# Fitting a nanobody to a DUF4214 protein, one side chain at a time

A tryptophan sits in a loop of our target, a DUF4214 domain-containing protein, with a phenylalanine and several glutamates close by. Together with neighboring helices, they offer a nanobody (VHH) a surface that is part oily and part acidic. Every structure and binding outcome here comes from computational prediction, not from measurement.

The target: MITAGELLHGSDADFVVNAYLAALGRWPEEGGFEHHLASIAGRPDLRLETLGRILRSEEGKLKALPLSLDATPVPPDQALAAQLRLRTEALRAEMAALRETAGTTSAAPALAGEVAALGADLAALRSEMRERLAALEALIAGRIPPAPSLSPAISVDYVNDLIEAAQAQLGHRLRAIEKKLLD

The starting nanobody: QVQLVESGGGLVQPGGSLRLSCAASGFTFHYYYMTWVRQAPGKGPEWIATITSSGNTYYDDSTKGRFTISRDNAKNTLYLQMTSLKPEDTALYYCAKDYPFFQPFGLGGVSYRGPGTQVTVSS

Folding the sequences together gives this model.
């Protein structure tokens, strides 16, 4: 079960995404994203209340996803793992929905190769993310000494950058597919 | 209210360079991905490049190596440096507020575009 203690860290934008994924099982729409960003801007003390409000909304009650409002701090690797799992599941669900839509239209066969390539890119990015997370867990457990010099330190920011890169690459490929469907 | 105002377009000879700017207001600029799109007459919109909130960049293959996207979050400004311009780069260039998160069926991403700036590459 995901806890609030796993979700309350990071940027305001990261928190809003965490809250939607954990409580609603979906990405925030732009209106909700902007609304919650504005309401919590520079106020991390409001994050737990905001998460609770989203969970207790009509949609949150309907979804009834397993989420605890226990805000007890957790180790950083546990929080990273929770955020990665939420985003990976959301990306997998988006890909499944795209494949289903592509299979039901006359343009769908023309795009089947592109949808398959996007799925392979997602699988490759998930595999890289899992490798990076395992290295972070080993570092935190003291199994691998930190490199003193030239490799990027594994951190929350590093994992967030990997997630942003994956979203941008998938967004680019999906826009190419969308262009073909609307032409 | 969201405003995006492109500038820096114009007439340039093949092989030339231009730097486009996009002044943004009415939203929290540094939380959004920003995107350049172009549209030639009689064609659909063509994605050029995206820069993430953290500064990572992605390019369409046709412009990779010639165009550079960048941002200045302190000035709420997006840039596109274009070099080695070709006649086929002639288009109206738009900056776009790019929502950073996936939506089903490709409906996420670009939520607002500016009026654009014309780039004409001709001898």

Residues are numbered sequentially along each chain, not by an antibody scheme. Each variant is built on the best design so far and compared with it.

## Y99E

Tyr99, in the binder's CDR3 loop, lies against target Glu29, Glu30 and Phe33 and hydrogen-bonds to the backbone of Pro28. Does glutamate here make a better binder?

No, it is predicted to be worse. The variant finds no reliable placement, probably because it trades an aromatic ring for a negative charge beside the target's glutamates.

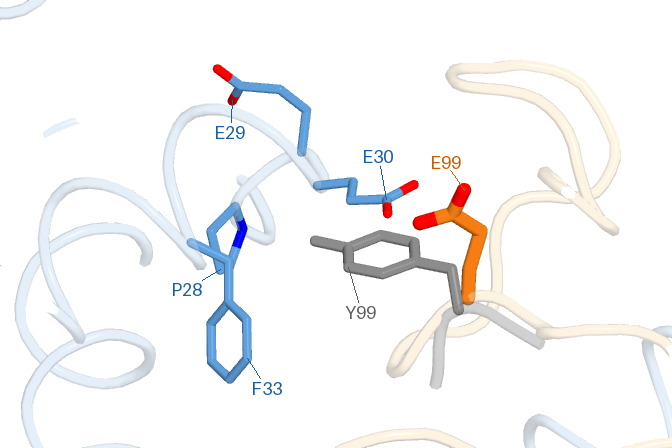
Y99E, with the old side chain in gray, the new one in orange, and target Pro28, Glu29, Glu30 and Phe33 in blue. Here and below, any dashes link polar atoms that lie close in one sampled model; the description keeps to bonds found in a majority of the models.

## Y99D

Can the same Tyr99, resting on the target's Glu30 and Phe33, become aspartate without costing binding?

No, predicted binding drops, and the starting design stays. The modelled complex is again uncertain. Aspartate likely brings the same repulsion as glutamate, with even less surface for packing.

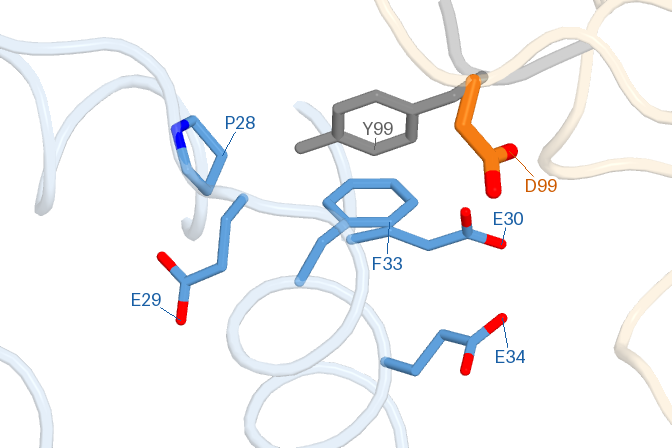
Y99D laid onto the earlier design's pose, with target Pro28, Glu29, Glu30, Phe33 and Glu34.

## V110L

Val110, also in the binder's CDR3, makes no lasting contact with the target. Would a colleague be right to expect poorer binding from leucine?

No, predicted binding is far stronger, and V110L is carried forward. Leu110 has no lasting contact either, but the nanobody shifts. Its Tyr99 gains a hydrogen bond to target Glu34, while its Pro100 meets target Phe33 and makes a backbone hydrogen bond to Gln167. In exchange, binder Tyr33 and Ser53 lose hydrogen bonds to target Glu164, and binder Lys97 loses its salt bridge to target Glu30. The effect seems indirect: the longer side chain may alter how CDR3 sits.

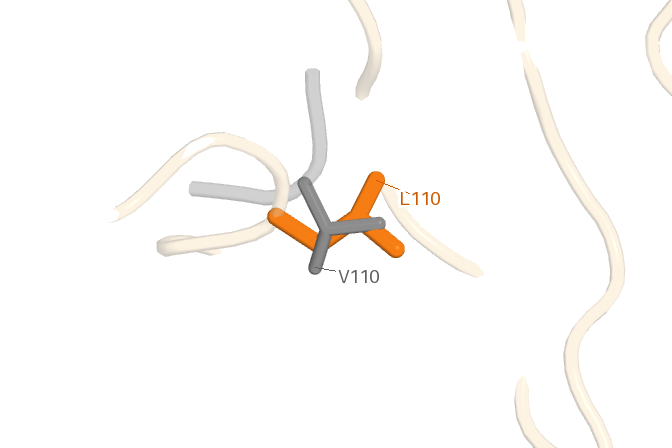
V110L, with no target residue close enough to draw.

## Y31H

Tyr31, in the binder's CDR1, leans on target Leu37. What does histidine do to binding?

It greatly impairs it, the prediction says. His31 still touches Leu37. Elsewhere, binder Tyr32 loses target Phe33, and binder Phe105 picks up target Leu98. A smaller, more polar ring may cover leucine less well, though these contacts hardly explain so large a drop.

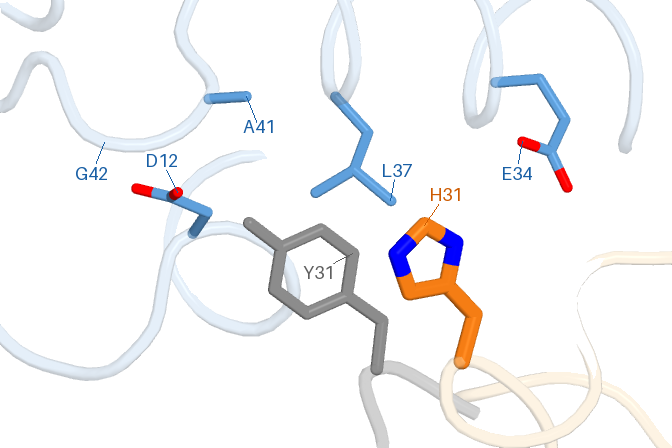
Y31H near target Asp12, Glu34, Leu37, Ala41 and Gly42.

## Y31S

Serine keeps a hydroxyl at binder position 31 in place of the tyrosine that meets target Leu37. Stronger, weaker or no change?

Much weaker, as modelled. The binder moves, and Ser31 only grazes target Ala13 and Leu37. A hydroxyl apparently cannot stand in for tyrosine's reach and broad surface.

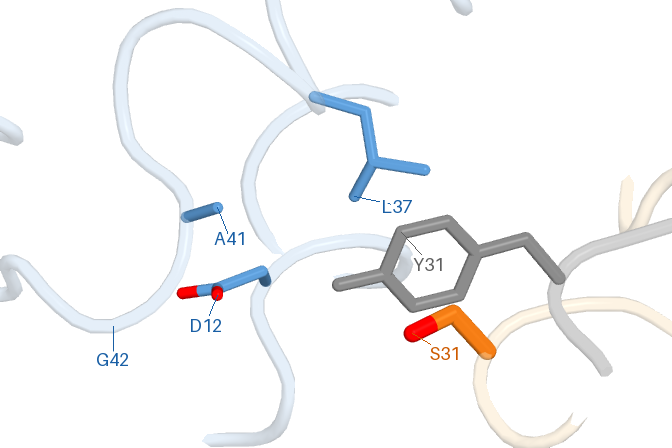
Y31S near target Asp12, Leu37, Ala41 and Gly42.

## F101L

Phe101 of the binder's CDR3 nestles among target Val17, Pro28, Phe33 and the loop tryptophan, Trp27. Is the leucine variant the better binder?

No, it is predicted to be far worse, with no dependable binding geometry. Leucine is hydrophobic too, so this patch probably needs the size and flat face of a ring.

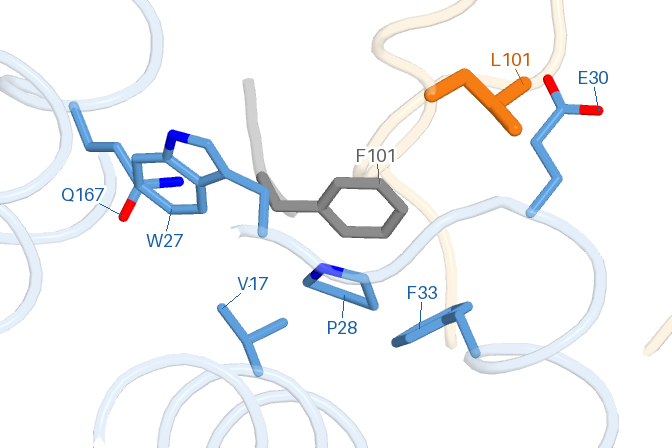
F101L laid onto the earlier design's pose, with target Val17, Trp27, Pro28 and Phe33.

## Y99I

In the best design so far, binder Tyr99 touches target Glu30 and Phe33 and hydrogen-bonds to Glu34. Could you order the isoleucine variant without worrying about binding?

No, binding is expected to fall sharply. The nanobody repositions, and Ile99 keeps only the Glu30 contact. Binder Lys97 switches its salt bridge from target Glu34 to Glu30, and binder Phe101 leaves target Trp27 and Pro28 while gaining Glu164. Isoleucine adds no charge, which suggests that tyrosine's own shape and hydrogen bonding help hold the loop in place.

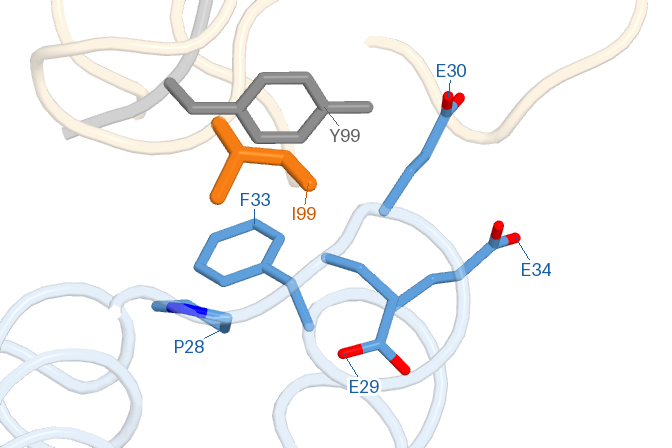
Y99I beside target Pro28, Glu29, Glu30, Phe33 and Glu34.

## Y32Q

Tyr32 in the binder's CDR1 lies along a target helix, touching Phe33, Glu34 and Leu37 and hydrogen-bonding to Glu34. Is it true that glutamine would bind more poorly?

Yes, predicted binding is far poorer, and no convincing arrangement emerges. Glutamine can donate a hydrogen bond, but it probably cannot cover the helix as a ring does.

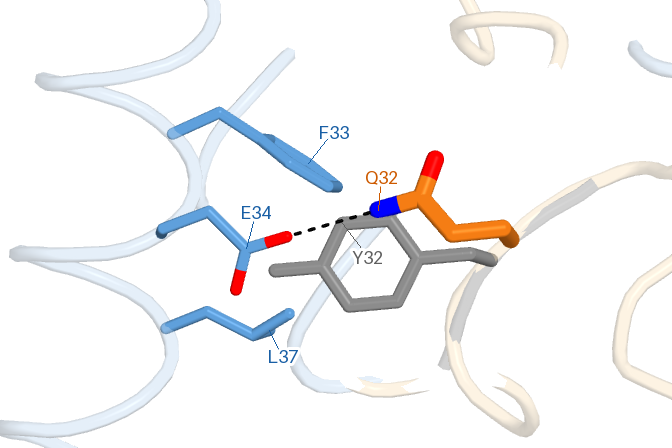
Y32Q beside target Phe33, Glu34 and Leu37.

## Y31T

Binder Tyr31, the partner of target Leu37, now becomes threonine. The effect on binding, briefly?

A large predicted loss, with the nanobody's position left unresolved. Like histidine and serine, threonine may simply offer too little reach and nonpolar surface.

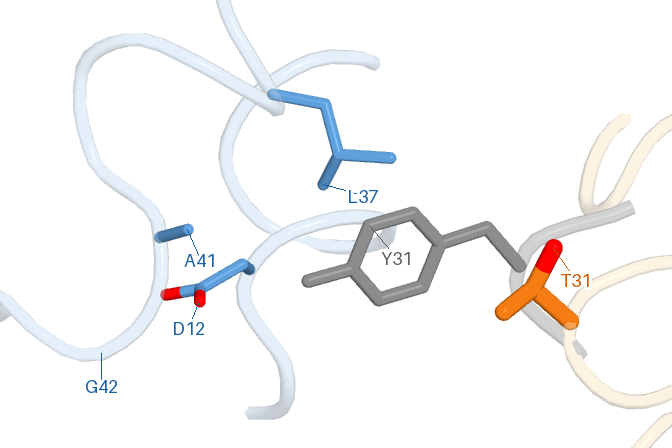
Y31T near target Asp12, Leu37, Ala41 and Gly42.

## P100V

Pro100 in the binder's CDR3 presses against target Phe33, and its backbone hydrogen-bonds to target Gln167. Where does valine belong: stronger, weaker or unchanged?

Far weaker, by prediction, and without a trustworthy complex to inspect. Proline restricts the backbone, so it may preset the turn that presents the binder's Tyr99 and Phe101. Valine is similar in size but lacks that constraint.

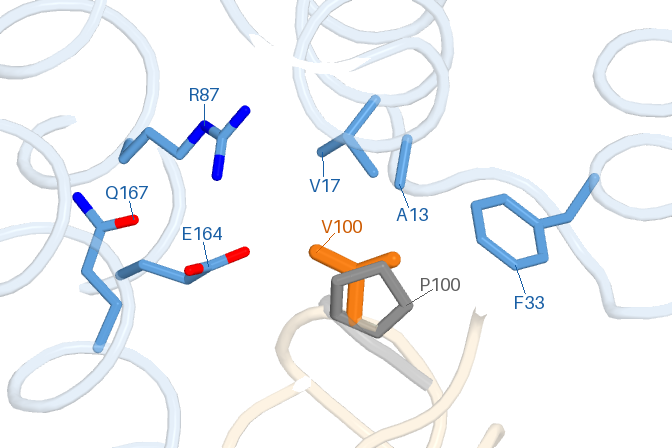
P100V among target Ala13, Val17, Phe33, Arg87, Glu164 and Gln167.

## K97H

Lys97, at the start of the binder's CDR3, forms a salt bridge with target Glu34. Does histidine give a better binder?

No, it is predicted to be much worse, and its placement is unclear. Histidine is shorter and mostly uncharged at neutral pH, so it is unlikely to sustain the salt bridge.

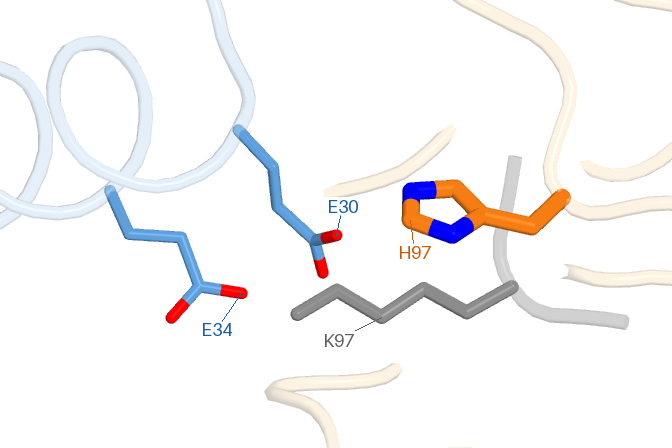
K97H with target Glu30 and Glu34.

## Y99N

Is it safe to put asparagine in place of binder Tyr99, which contacts target Glu30 and Phe33 and hydrogen-bonds to Glu34?

No, computed binding drops steeply, and the variant settles into no clear position. Asparagine could donate a hydrogen bond, but it is probably too small to span both Phe33 and Glu34.

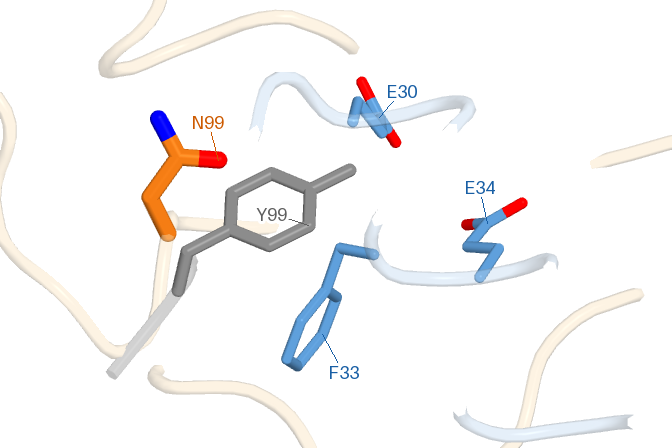
Y99N beside target Glu30, Phe33 and Glu34.

## T52E

Thr52, in the binder's CDR2, just brushes target Glu164. Suppose a colleague thinks glutamate here weakens binding. Are they right?

The prediction agrees with them, by a wide margin, and yields no reliable complex. A longer, negative side chain would likely crowd and repel Glu164, so even a light contact can limit what fits.

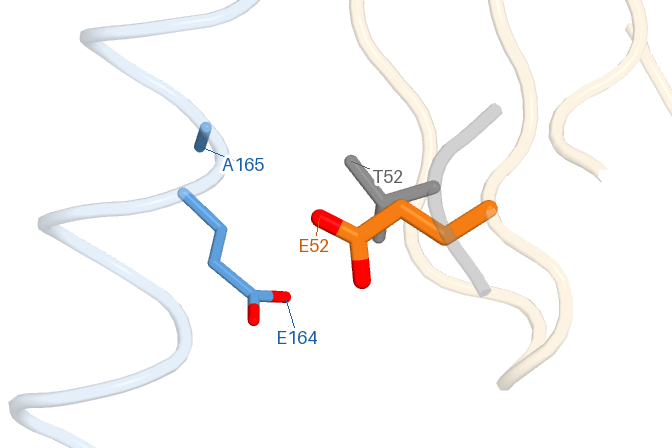
T52E next to target Glu164 and Ala165.

## N56S

Asn56, also in the binder's CDR2, rests against target Asp161 and hydrogen-bonds to its backbone. What does serine do to binding?

It improves predicted binding, and N56S joins V110L in the best design so far. Ser56 gives up Asp161 and sits against target Ala165. The smaller side chain may let CDR2 fit this helix more comfortably, though the contacts alone do not explain the gain.

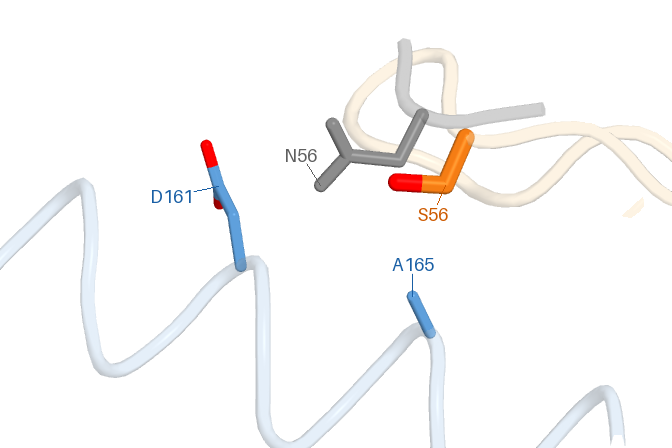
N56S next to target Asp161 and Ala165.

## K97S

Binder Lys97, still paired with target Glu34, becomes serine. Is this variant stronger, weaker or about the same?

It is predicted to be far weaker, with no well-defined fit. Serine and histidine both lack lysine's long reach and dependable positive charge, which points to the salt bridge as the missing piece.

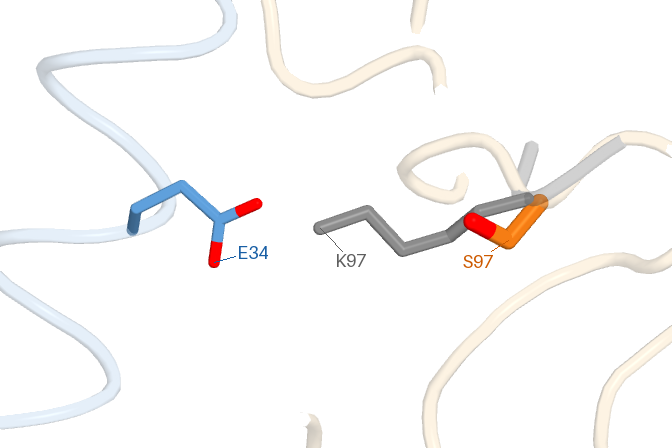
K97S laid onto the earlier design's pose, with target Glu34.

## F101Y

Binder Phe101 now contacts target Val17, Trp27, Pro28, Glu29 and Phe33. Tyrosine keeps the ring and adds a hydroxyl. Is it the better binder?

No, it is predicted to be far worse, and the binding geometry becomes uncertain. The hydroxyl may lack room or a hydrogen-bond partner in this largely nonpolar patch. Together with the leucine variant, this suggests a close match to phenylalanine's shape.

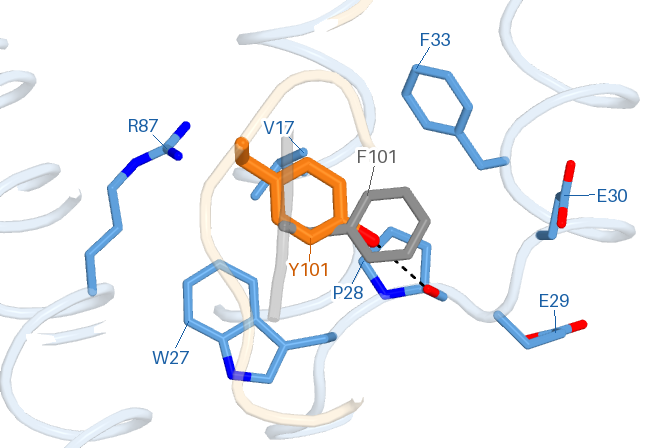
F101Y among target Val17, Trp27, Pro28, Glu29, Glu30, Phe33 and Arg87.

## V110L+N56S

The best design overall is V110L+N56S. It is predicted to bind far better than the start, and its interface is modelled with confidence.

Its sequence: QVQLVESGGGLVQPGGSLRLSCAASGFTFHYYYMTWVRQAPGKGPEWIATITSSGSTYYDDSTKGRFTISRDNAKNTLYLQMTSLKPEDTALYYCAKDYPFFQPFGLGGLSYRGPGTQVTVSS

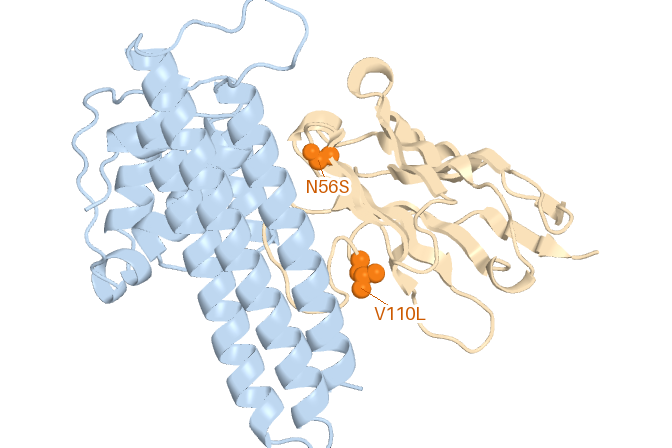
The whole final complex, with the target in pale blue, the binder in pale orange, and the binder's changed side chains, Ser56 and Leu110, as orange spheres.

## What this target wants

The predictions favor aromatic rings over the target's Trp27, Phe33 and Leu37. On the binder, that means phenylalanine at 101 and tyrosines at 31, 32 and 99, with proline at 100 probably shaping the loop. In the final model the tyrosines also make hydrogen bonds: Tyr31 to target Asp12, and Tyr32 and Tyr99 to target Glu34. That glutamate also favors a long, positive partner, the binder's Lys97.

Along the target helix bearing Glu164 and Ala165, the predictions favor small, neutral, polar side chains, such as the binder's Thr52 and Ser56. They also prefer leucine to valine at binder position 110, despite its lack of steady contact. Binder Trp47, Tyr58, Phe102 and Phe105 extend the modelled interface, but no variant tests them.

The changes to avoid, according to the predictions, are acids at binder positions 52 and 99, which face target glutamates, loss of the lysine at 97 or the proline at 100, and smaller replacements for the tested rings. At 101, even an added hydroxyl is disfavored.